Mutating a nanobody against Algoriphagus N-acetylglutamate synthase

The target was N-acetylglutamate synthase from Algoriphagus, possibly just one domain of it: MKTNYNQRKFKIVQTSGAGELDSDQIFVYMQKGEILTCTYSGVGVLQGNILGKVDPSTGSLIFTYHQLNDQGELSSGICQSTPEFLDSGKIRLHEKWEWLSGKKGIGESILEEI

The starting binder was this nanobody (VHH): QVQLVESGGGLVQPGGSLRLSCAASGFTFSNDMMTWVRQAPGKGPEWIATIFTDGSTKYDDSTKGRFTISRDNAKNTLYLQMTSLKPEDTALYYCAKPLPGKGLDIDTGKYYRGPGTQVTVSS

Predicted complex (target, then binder):
């Protein structure tokens, strides 16, 4: 496995899409084998969940997400996340995401490990 | 001031081709994803294609294979090459960029865009 995401923490440092989360949200990734999961919440989002897979050769992620916002709306999307391995040993994630239901929009984000 | 100015539209017969251009200024063009959106009279806006900052692209299924989005970062210009045009492609075409930190929300129009360029496909 090129990368293990288990218990690693990330925050959004840049985004250019119609996302519902702000940059203060912390994402704690969990990984078991090639399965990636994350449960998150934030301002305007009561709860969200990630389920995805980790490419064992590259560390790239492909995941779906779904979330319930504070207006009672459900939405779901898909994200492709590509790791950049920093000299510090931390990971920067380059993400391209798209809403599949509940909202319409497309975007990209950069997350950095805390 | 962000400015986006579309051009290259016109009247074309079915099966024809057009190349749309979008001149961009007032921001660092290479740092933003860019999108083409179209709107026909009496209809809601329709996402067509996006080109991301790394140059990768994504297309709506209705235009995939017929339309090609591209950009020239040295010229601050976005392009849409359209081929095999159909009457249902008739619309006002806009280039668009997301608002800072907000994204591109197709239904609400929360994005920067230009005045648009008209494409009319008719025999």
């Amino acid at each position: 496995m090129k990368t293990n995401y288990n218990q690693r923490k990330f925050k959004i440092v840049q985004t250019s899409g119609a996302g519902e989360l702000d940059s203060d949200q912390i994402f704690v990734y969990m990984q078991k084998g090639e399965i990636l999961t994350c449960t998150y919440s934030g301002v305007g989002v009561l709860q969200g969940n990630i389920l995805g897979k980790v490419d064992p050769s590259t560390g790239s992620l492909i995941f779906t997400y779904h979330q319930l916002n504070d207006q009672g709306e459900l939405s779901s999307g898909i994200c492709q996340s590509t790791p950049e391995f920093l000299d510090s040993g931390k990971i920067r994630l380059h993400e391209k995401w798209e809403w599949l239901s509940g909202k319409k929009g497309i975007g990209e984000s950069i997350l950095e490990e805390i | 001031q962000v400015q986006l100015v579309e051009s290259g539209g016109g009247l074309v017969q079915p099966g024809g081709s057009l190349r749309l251009s979008c001149a961009a200024s007032g921001f660092t063009f290479s740092n933003d994803m860019m999108t083409w959106v179209r709107q026909a009279p009496g209809k809601g806006p329709e996402w067509i294609a996006t080109i991301f900052t790394d140059g990768s692209t994504k297309y709506d299924d209705s235009t995939k294979g017929r339309f090609t989005i591209s950009r020239d970062n040295a010229k601050n210009t976005l392009y849409l090459q359209m081929t095999s045009l159909k009457p249902e492609d008739t619309a006002l075409y806009y280039c668009a960029k997301p608002l800072p930190g907000k994204g591109l929300d197709i239904d609400t129009g929360k994005y920067y865009r230009g005045p648009g360029t008209q494409v009319t496909v008719s025999s």

The site comprised target strand residues Lys96 to Trp99 and Gly105 to Glu108, the loop residues Lys103 and Lys104, and a strand running into a loop from Thr15 to Leu21. Numbering is sequential along each chain and follows no antibody scheme.

At the start, the binder's Met33 (CDR1) and Thr50, Phe52 and Lys58 (CDR2) gathered around target Ile106. Binder Asp54 and Ser56 made polar contacts with target Lys96, Thr53 with target Glu108, and Lys58 with target Glu98, while CDR3 reached target Ser16 and Lys104. All structures and outcomes here were computed, and none was measured at the bench. Each mutant was made from, and compared with, the best design so far, called the baseline.

1. K102S/D107T changed CDR3, where Lys102 had no consistent target contact and Asp107 formed a salt bridge with target Lys104. The mutant ranked better and became the baseline. Ser102 grazed target Thr15 and Ser16, Thr107 hydrogen-bonded to the backbone of target Lys104, and binder Met33 gained contact with target Ser16. A bond to the backbone may have been worth more than the salt bridge, though either mutation could have been responsible.

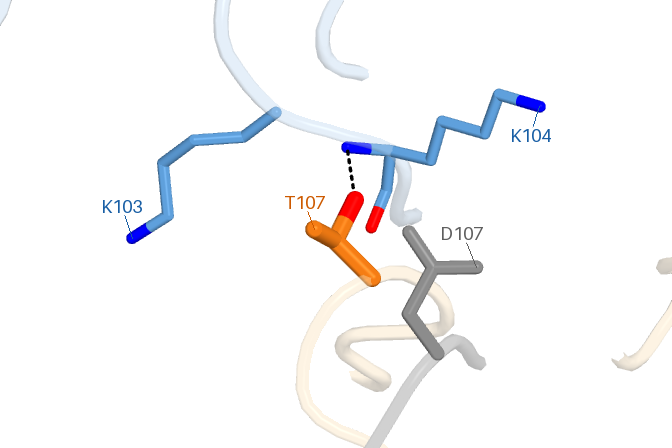
D107T beside target Lys103 and Lys104, with the old side chain in gray, the new one in orange and target residues in blue. These views use one predicted model apiece and draw its polar contacts as dashes; the discussion ignores those that don't recur across predictions.

2. P98V/L99W replaced CDR3's Pro98, which rested against target Ser16, and Leu99, which skimmed target Ser16 and Gly17. Predicted affinity decreased sharply. The mutant could not be placed reliably on the target, so there were no contacts to interpret. Proline restricts the backbone, and losing it, or adding a bulky tryptophan next door, may have altered the loop's shape.

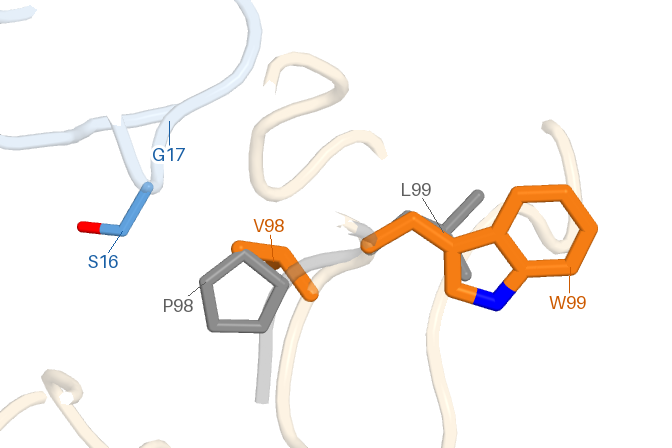
P98V/L99W with target Ser16 and Gly17.

3. N31Q/T107Y altered CDR1's Asn31, in faint contact with target Gln14, and Thr107, bonded to the backbone of target Lys104. This mutant underperformed in silico. Gln31 made only glancing contacts, and Tyr107 lay against target Lys104 without the hydrogen bond. Binder Asp32 and Thr53 also lost backbone-mediated bonds to target Gly17 and Glu108, respectively, and Met33 left target Ser16. Such scattered losses suggested that the whole binder had shifted.

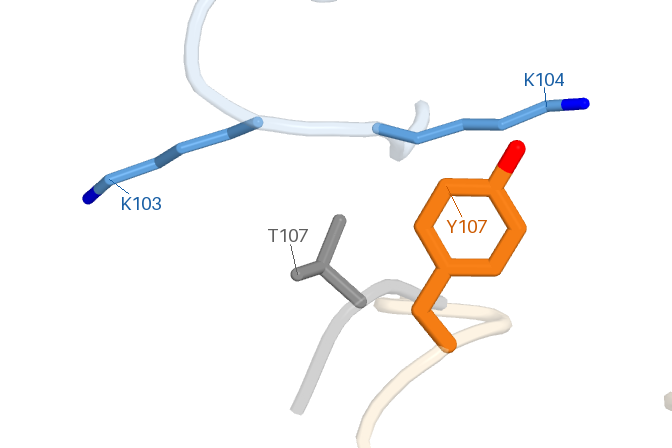
T107Y with target Lys103 and Lys104.

4. D32Y/L104I involved CDR1's Asp32, which hydrogen-bonded to the backbone of target Gly17 and Ala18, and CDR3's Leu104, which paired backbone to backbone with target Ile106. The mutant outperformed the baseline in silico and replaced it. Tyr32 lay against target Gly17 and Ala18, Ile104 kept the backbone pairing, and binder Ser102 gained a backbone hydrogen bond to target Ser16. Small residues leave a loop accessible to a flat ring, which may have suited tyrosine, but its effect was not separated from that of L104I.

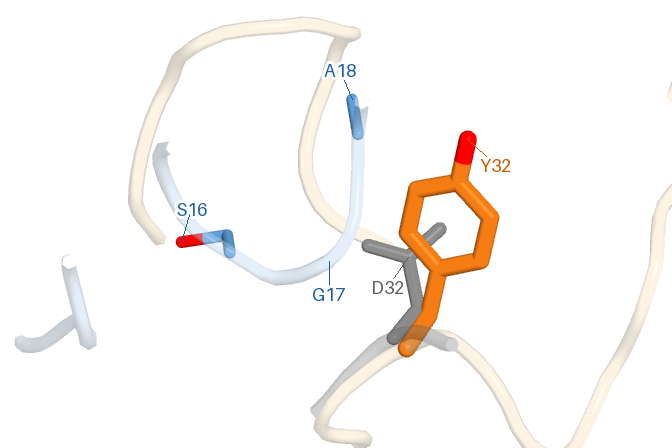
D32Y with target Ser16, Gly17 and Ala18.

5. Y32K/P98H exchanged the tyrosine lying on target Gly17 and Ala18 and the proline against target Ser16. It ranked far worse, and no dependable binding arrangement emerged. As in mutant 2, losing Pro98 might have unsettled CDR3, although the lysine could also have contributed.

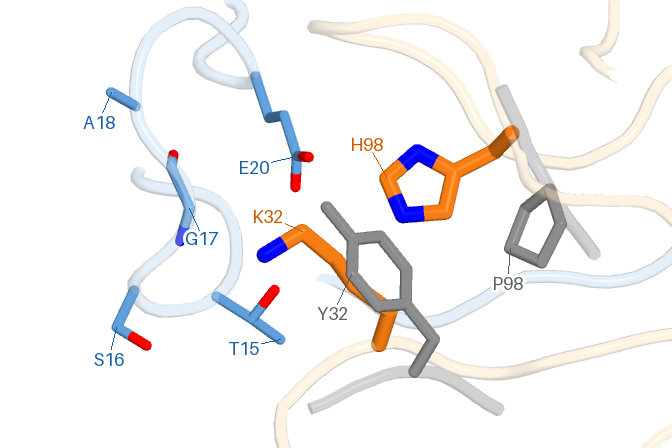
Y32K/P98H with target Thr15 to Ala18 and Glu20.

6. Y32T/M33T put threonines at neighboring CDR1 positions. Tyr32 had covered target Gly17 and Ala18, while Met33 had spanned target Ser16, Ile106, Gly107 and Glu108. The result was a large decrease in predicted affinity, with the binder's position left uncertain. A short, branched threonine probably could not match methionine's reach, but the ring at 32 was lost at the same time.

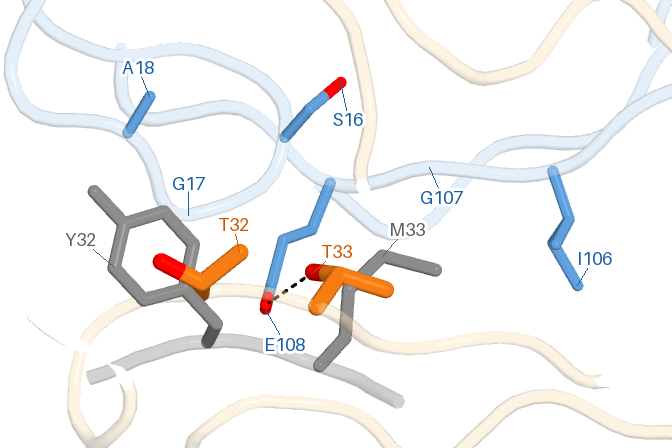
Y32T/M33T with target Ser16 to Ala18 and Ile106 to Glu108.

7. Y32Q/G101H again replaced the ring on target Gly17 and Ala18, along with CDR3's Gly101, which brushed target Thr15 and Ala18. The mutant ranked worse. Gln32 touched target Gly17 and hydrogen-bonded to its backbone, while His101 contacted and hydrogen-bonded to target Glu20. Polar groups must shed water to pair up, so the new bonds may not have repaid the loss of the ring or of glycine's flexibility.

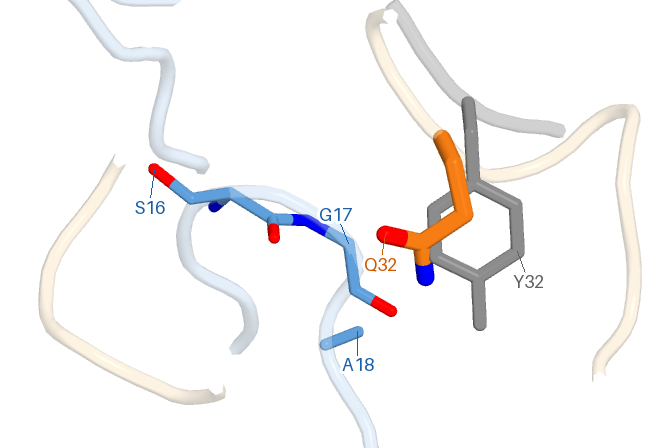
Y32Q with target Ser16, Gly17 and Ala18.

8. T50I/G101M put larger, hydrophobic residues in place of Thr50, which sat against target Ile106, and Gly101, lightly touching target Thr15 and Ala18. It underperformed by a wide margin in silico and gave no trustworthy model of the complex. Crowding at either position was a possible cause.

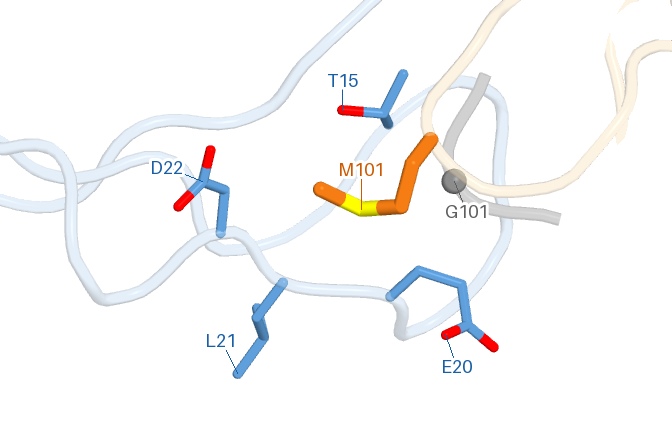
G101M, overlaid on the baseline's pose, with target Thr15, Glu20, Leu21 and Asp22.

9. Y32S/S102F shrank the residue over target Gly17 and Ala18 and enlarged Ser102, whose backbone bonded to target Ser16. Predicted affinity decreased. Ser32 only grazed target Ser16, and Phe102 kept the backbone bond without adding any packing. The likely cost was contact lost at 32 with nothing gained at 102, though phenylalanine may have carried its own penalty.

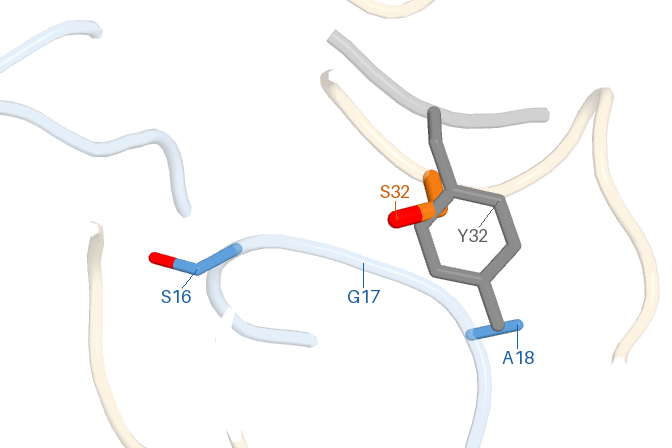
Y32S with target Ser16, Gly17 and Ala18.

10. N31V/G103Y changed two lightly engaged residues: Asn31, near target Ser16 and Gly17, and CDR3's Gly103, near target Thr15, Ser16, Trp97, Ile106 and Gly107. The mutant ranked better, and both mutations were carried forward. Val31 settled against target Ala18, and Tyr103 against target Trp97, Trp99, Gly105 and Ile106. The ring plausibly covered an aromatic, hydrophobic patch that glycine had left open, although valine may have helped too.

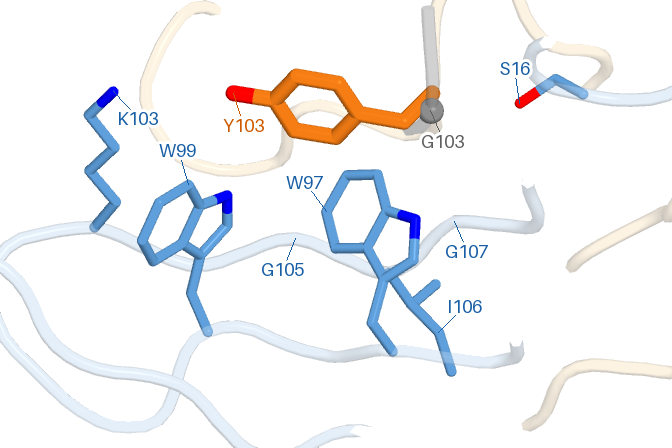
G103Y with target Trp97, Trp99, Gly105, Ile106 and nearby residues.

11. V31D/M33F replaced Val31, on target Ala18, and Met33, which lay along target Ile106 to Glu108. This one ranked far below the new baseline. Asp31 made only marginal contacts, while Phe33 touched the same residues as methionine had. Elsewhere, binder Trp47 (framework) and Lys58 came away from target Ile106, and Tyr103 from target Trp99. The rigid phenyl ring may have propped the surfaces apart, though the new charge was another candidate.

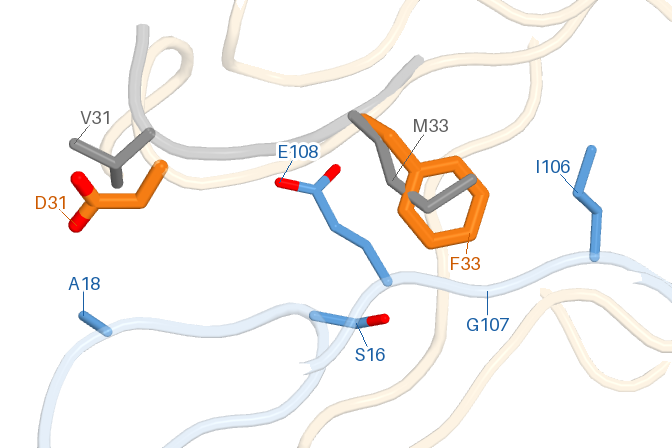
V31D/M33F with target Ser16, Ala18 and Ile106 to Glu108.

12. V31D/Y32S changed the valine on target Ala18 and Tyr32, which in this baseline leaned on target Ser16. Predicted affinity was essentially unchanged, and the baseline stayed. Neither new residue held a steady target contact, so these CDR1 contacts seemed dispensable by now, perhaps because Tyr103 anchored the binder. That also made M33F the likelier cause of the drop in mutant 11.

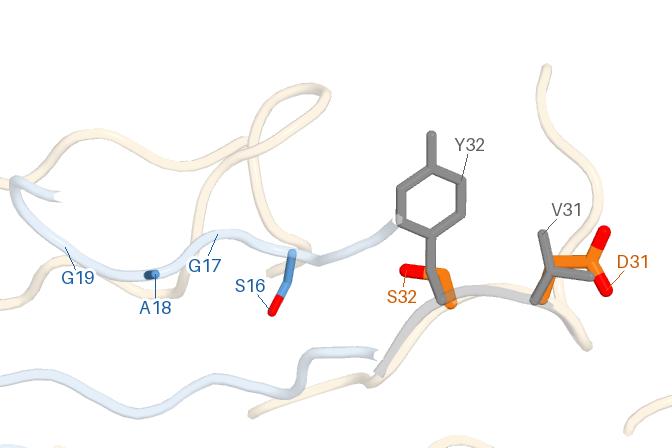
V31D/Y32S with target Ser16 to Gly19.

13. P98S/G101I removed CDR3's proline against target Ser16 and its glycine at the edge of target Thr15, Gly19 and Leu21. The mutant underperformed heavily in silico, and its placement on the target was unresolved. Every mutant that altered Pro98 or Gly101 had lost ground, consistent with a role in shaping the loop, although neither was ever changed alone.

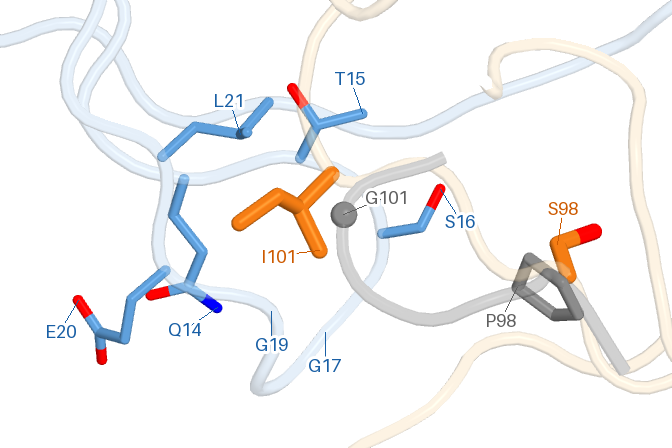
P98S/G101I, overlaid on the baseline's pose, with target Gln14 to Gly17 and Gly19 to Leu21.

14. D54G/Y103P replaced CDR2's Asp54, salt-bridged to target Lys96, and Tyr103, seated on target Trp97, Trp99, Gly105 and Ile106. A steep decrease in predicted affinity followed, with no reliable complex to inspect. Losing the charge pair or the ring could each have explained it, and proline might also have distorted the backbone pairing of the adjacent binder Ile104.

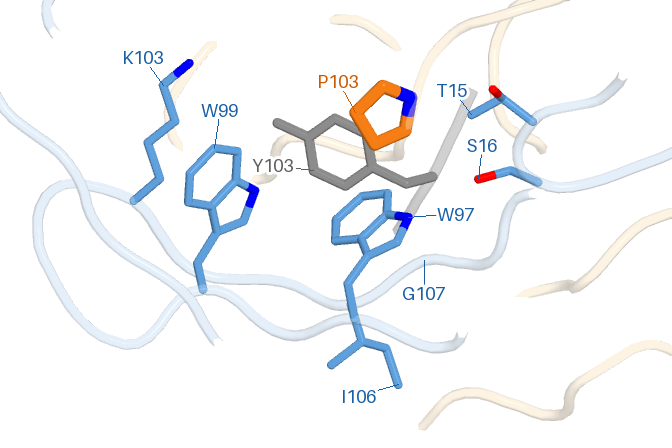
Y103P with target Trp97, Trp99, Ile106 and nearby residues.

15. V31L/D105A altered Val31, on target Ala18, and CDR3's Asp105, which only brushed target Lys104 and Gly105. It ranked much worse. Neither new residue kept a consistent contact, and binder Thr107 lost its hydrogen bonds to the backbone of target Lys104. Since position 31 had tolerated a change in mutant 12, one reading was that Asp105 helped hold this stretch of CDR3 in shape despite touching little itself.

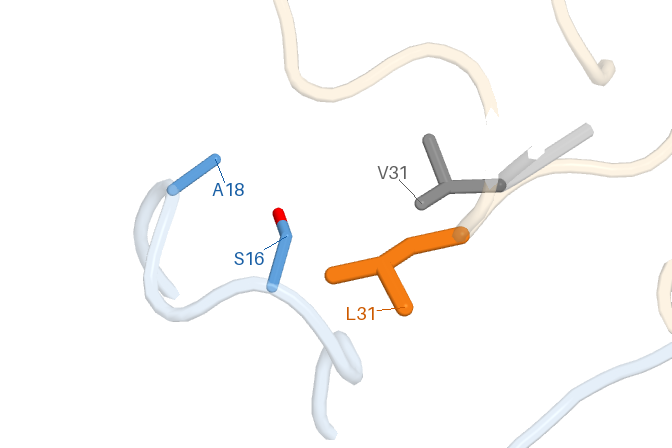
V31L with target Ser16 and Ala18.

16. V31I/T50I placed isoleucine at Val31, against target Ala18, and at Thr50, against target Ile106. Predicted affinity decreased greatly. Ile31 merely skimmed target Gly17, while Ile50 still met target Ile106. Binder Trp47 gained packing against target Glu98 as Lys58 lost it, and Tyr32 left target Ser16. Together with mutant 8, this hinted that isoleucine at 50 disturbed its neighbors, though T50I was never tested alone.

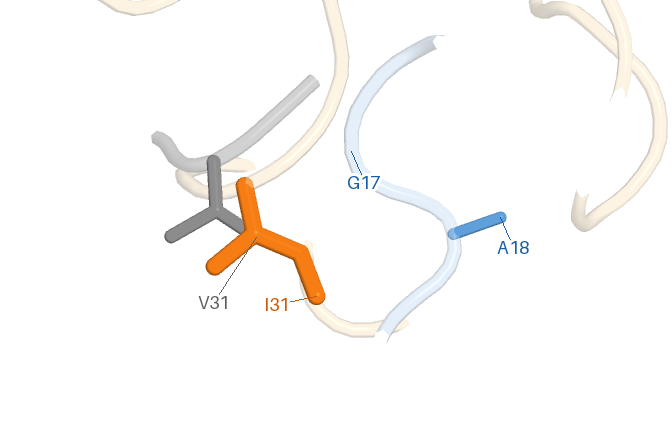
V31I with target Gly17 and Ala18.

The best design overall was mutant 10, carrying N31V/D32Y/K102S/G103Y/L104I/D107T. It ranked far better than the start, and its interface was predicted with confidence.

Its sequence was: QVQLVESGGGLVQPGGSLRLSCAASGFTFSVYMMTWVRQAPGKGPEWIATIFTDGSTKYDDSTKGRFTISRDNAKNTLYLQMTSLKPEDTALYYCAKPLPGSYIDITTGKYYRGPGTQVTVSS

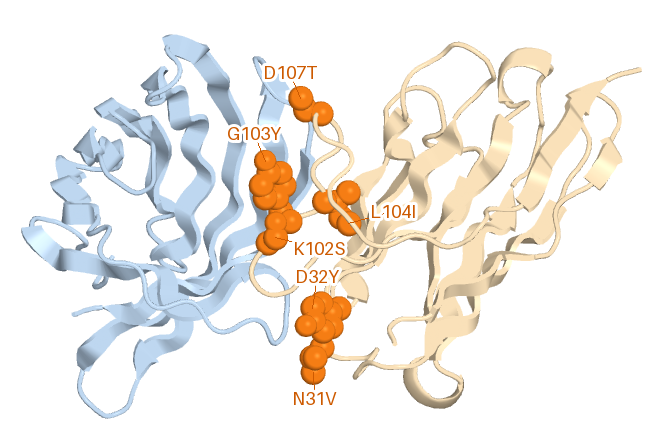
The whole final complex, with the target in pale blue, the binder in pale orange and side chains that differ from the start as orange spheres.

The predictions favored a binder that surrounded target Ile106 with Met33, Trp47, Thr50, Phe52 and Lys58, apparently preferring a long, flexible side chain at 33 and a small one at 50. Around that core, they favored matched polar partners: Asp54 and Ser56 for target Lys96, Lys58 for target Glu98, and Thr53 for target Glu108.

In CDR3, the preferred design had an aromatic residue at 103 against target Trp97 and Trp99. It also had backbone hydrogen bonds from Ser102 to target Ser16, from Ile104 to target Ile106, and from the binder's own Ile106 and Thr107 to target Lys104. Binder Val31 and Tyr32 added contact at the rim but appeared replaceable in the final setting.

The changes to avoid, all inferred from paired mutations, were replacing binder Pro98, Gly101 or Asp105, removing Asp54 together with Tyr103, and putting threonine or phenylalanine at 33, isoleucine at 50 or tyrosine at 107. Overall, the predictions favored covering the target's tryptophan patch while preserving the shape of CDR3 and the fit around target Ile106.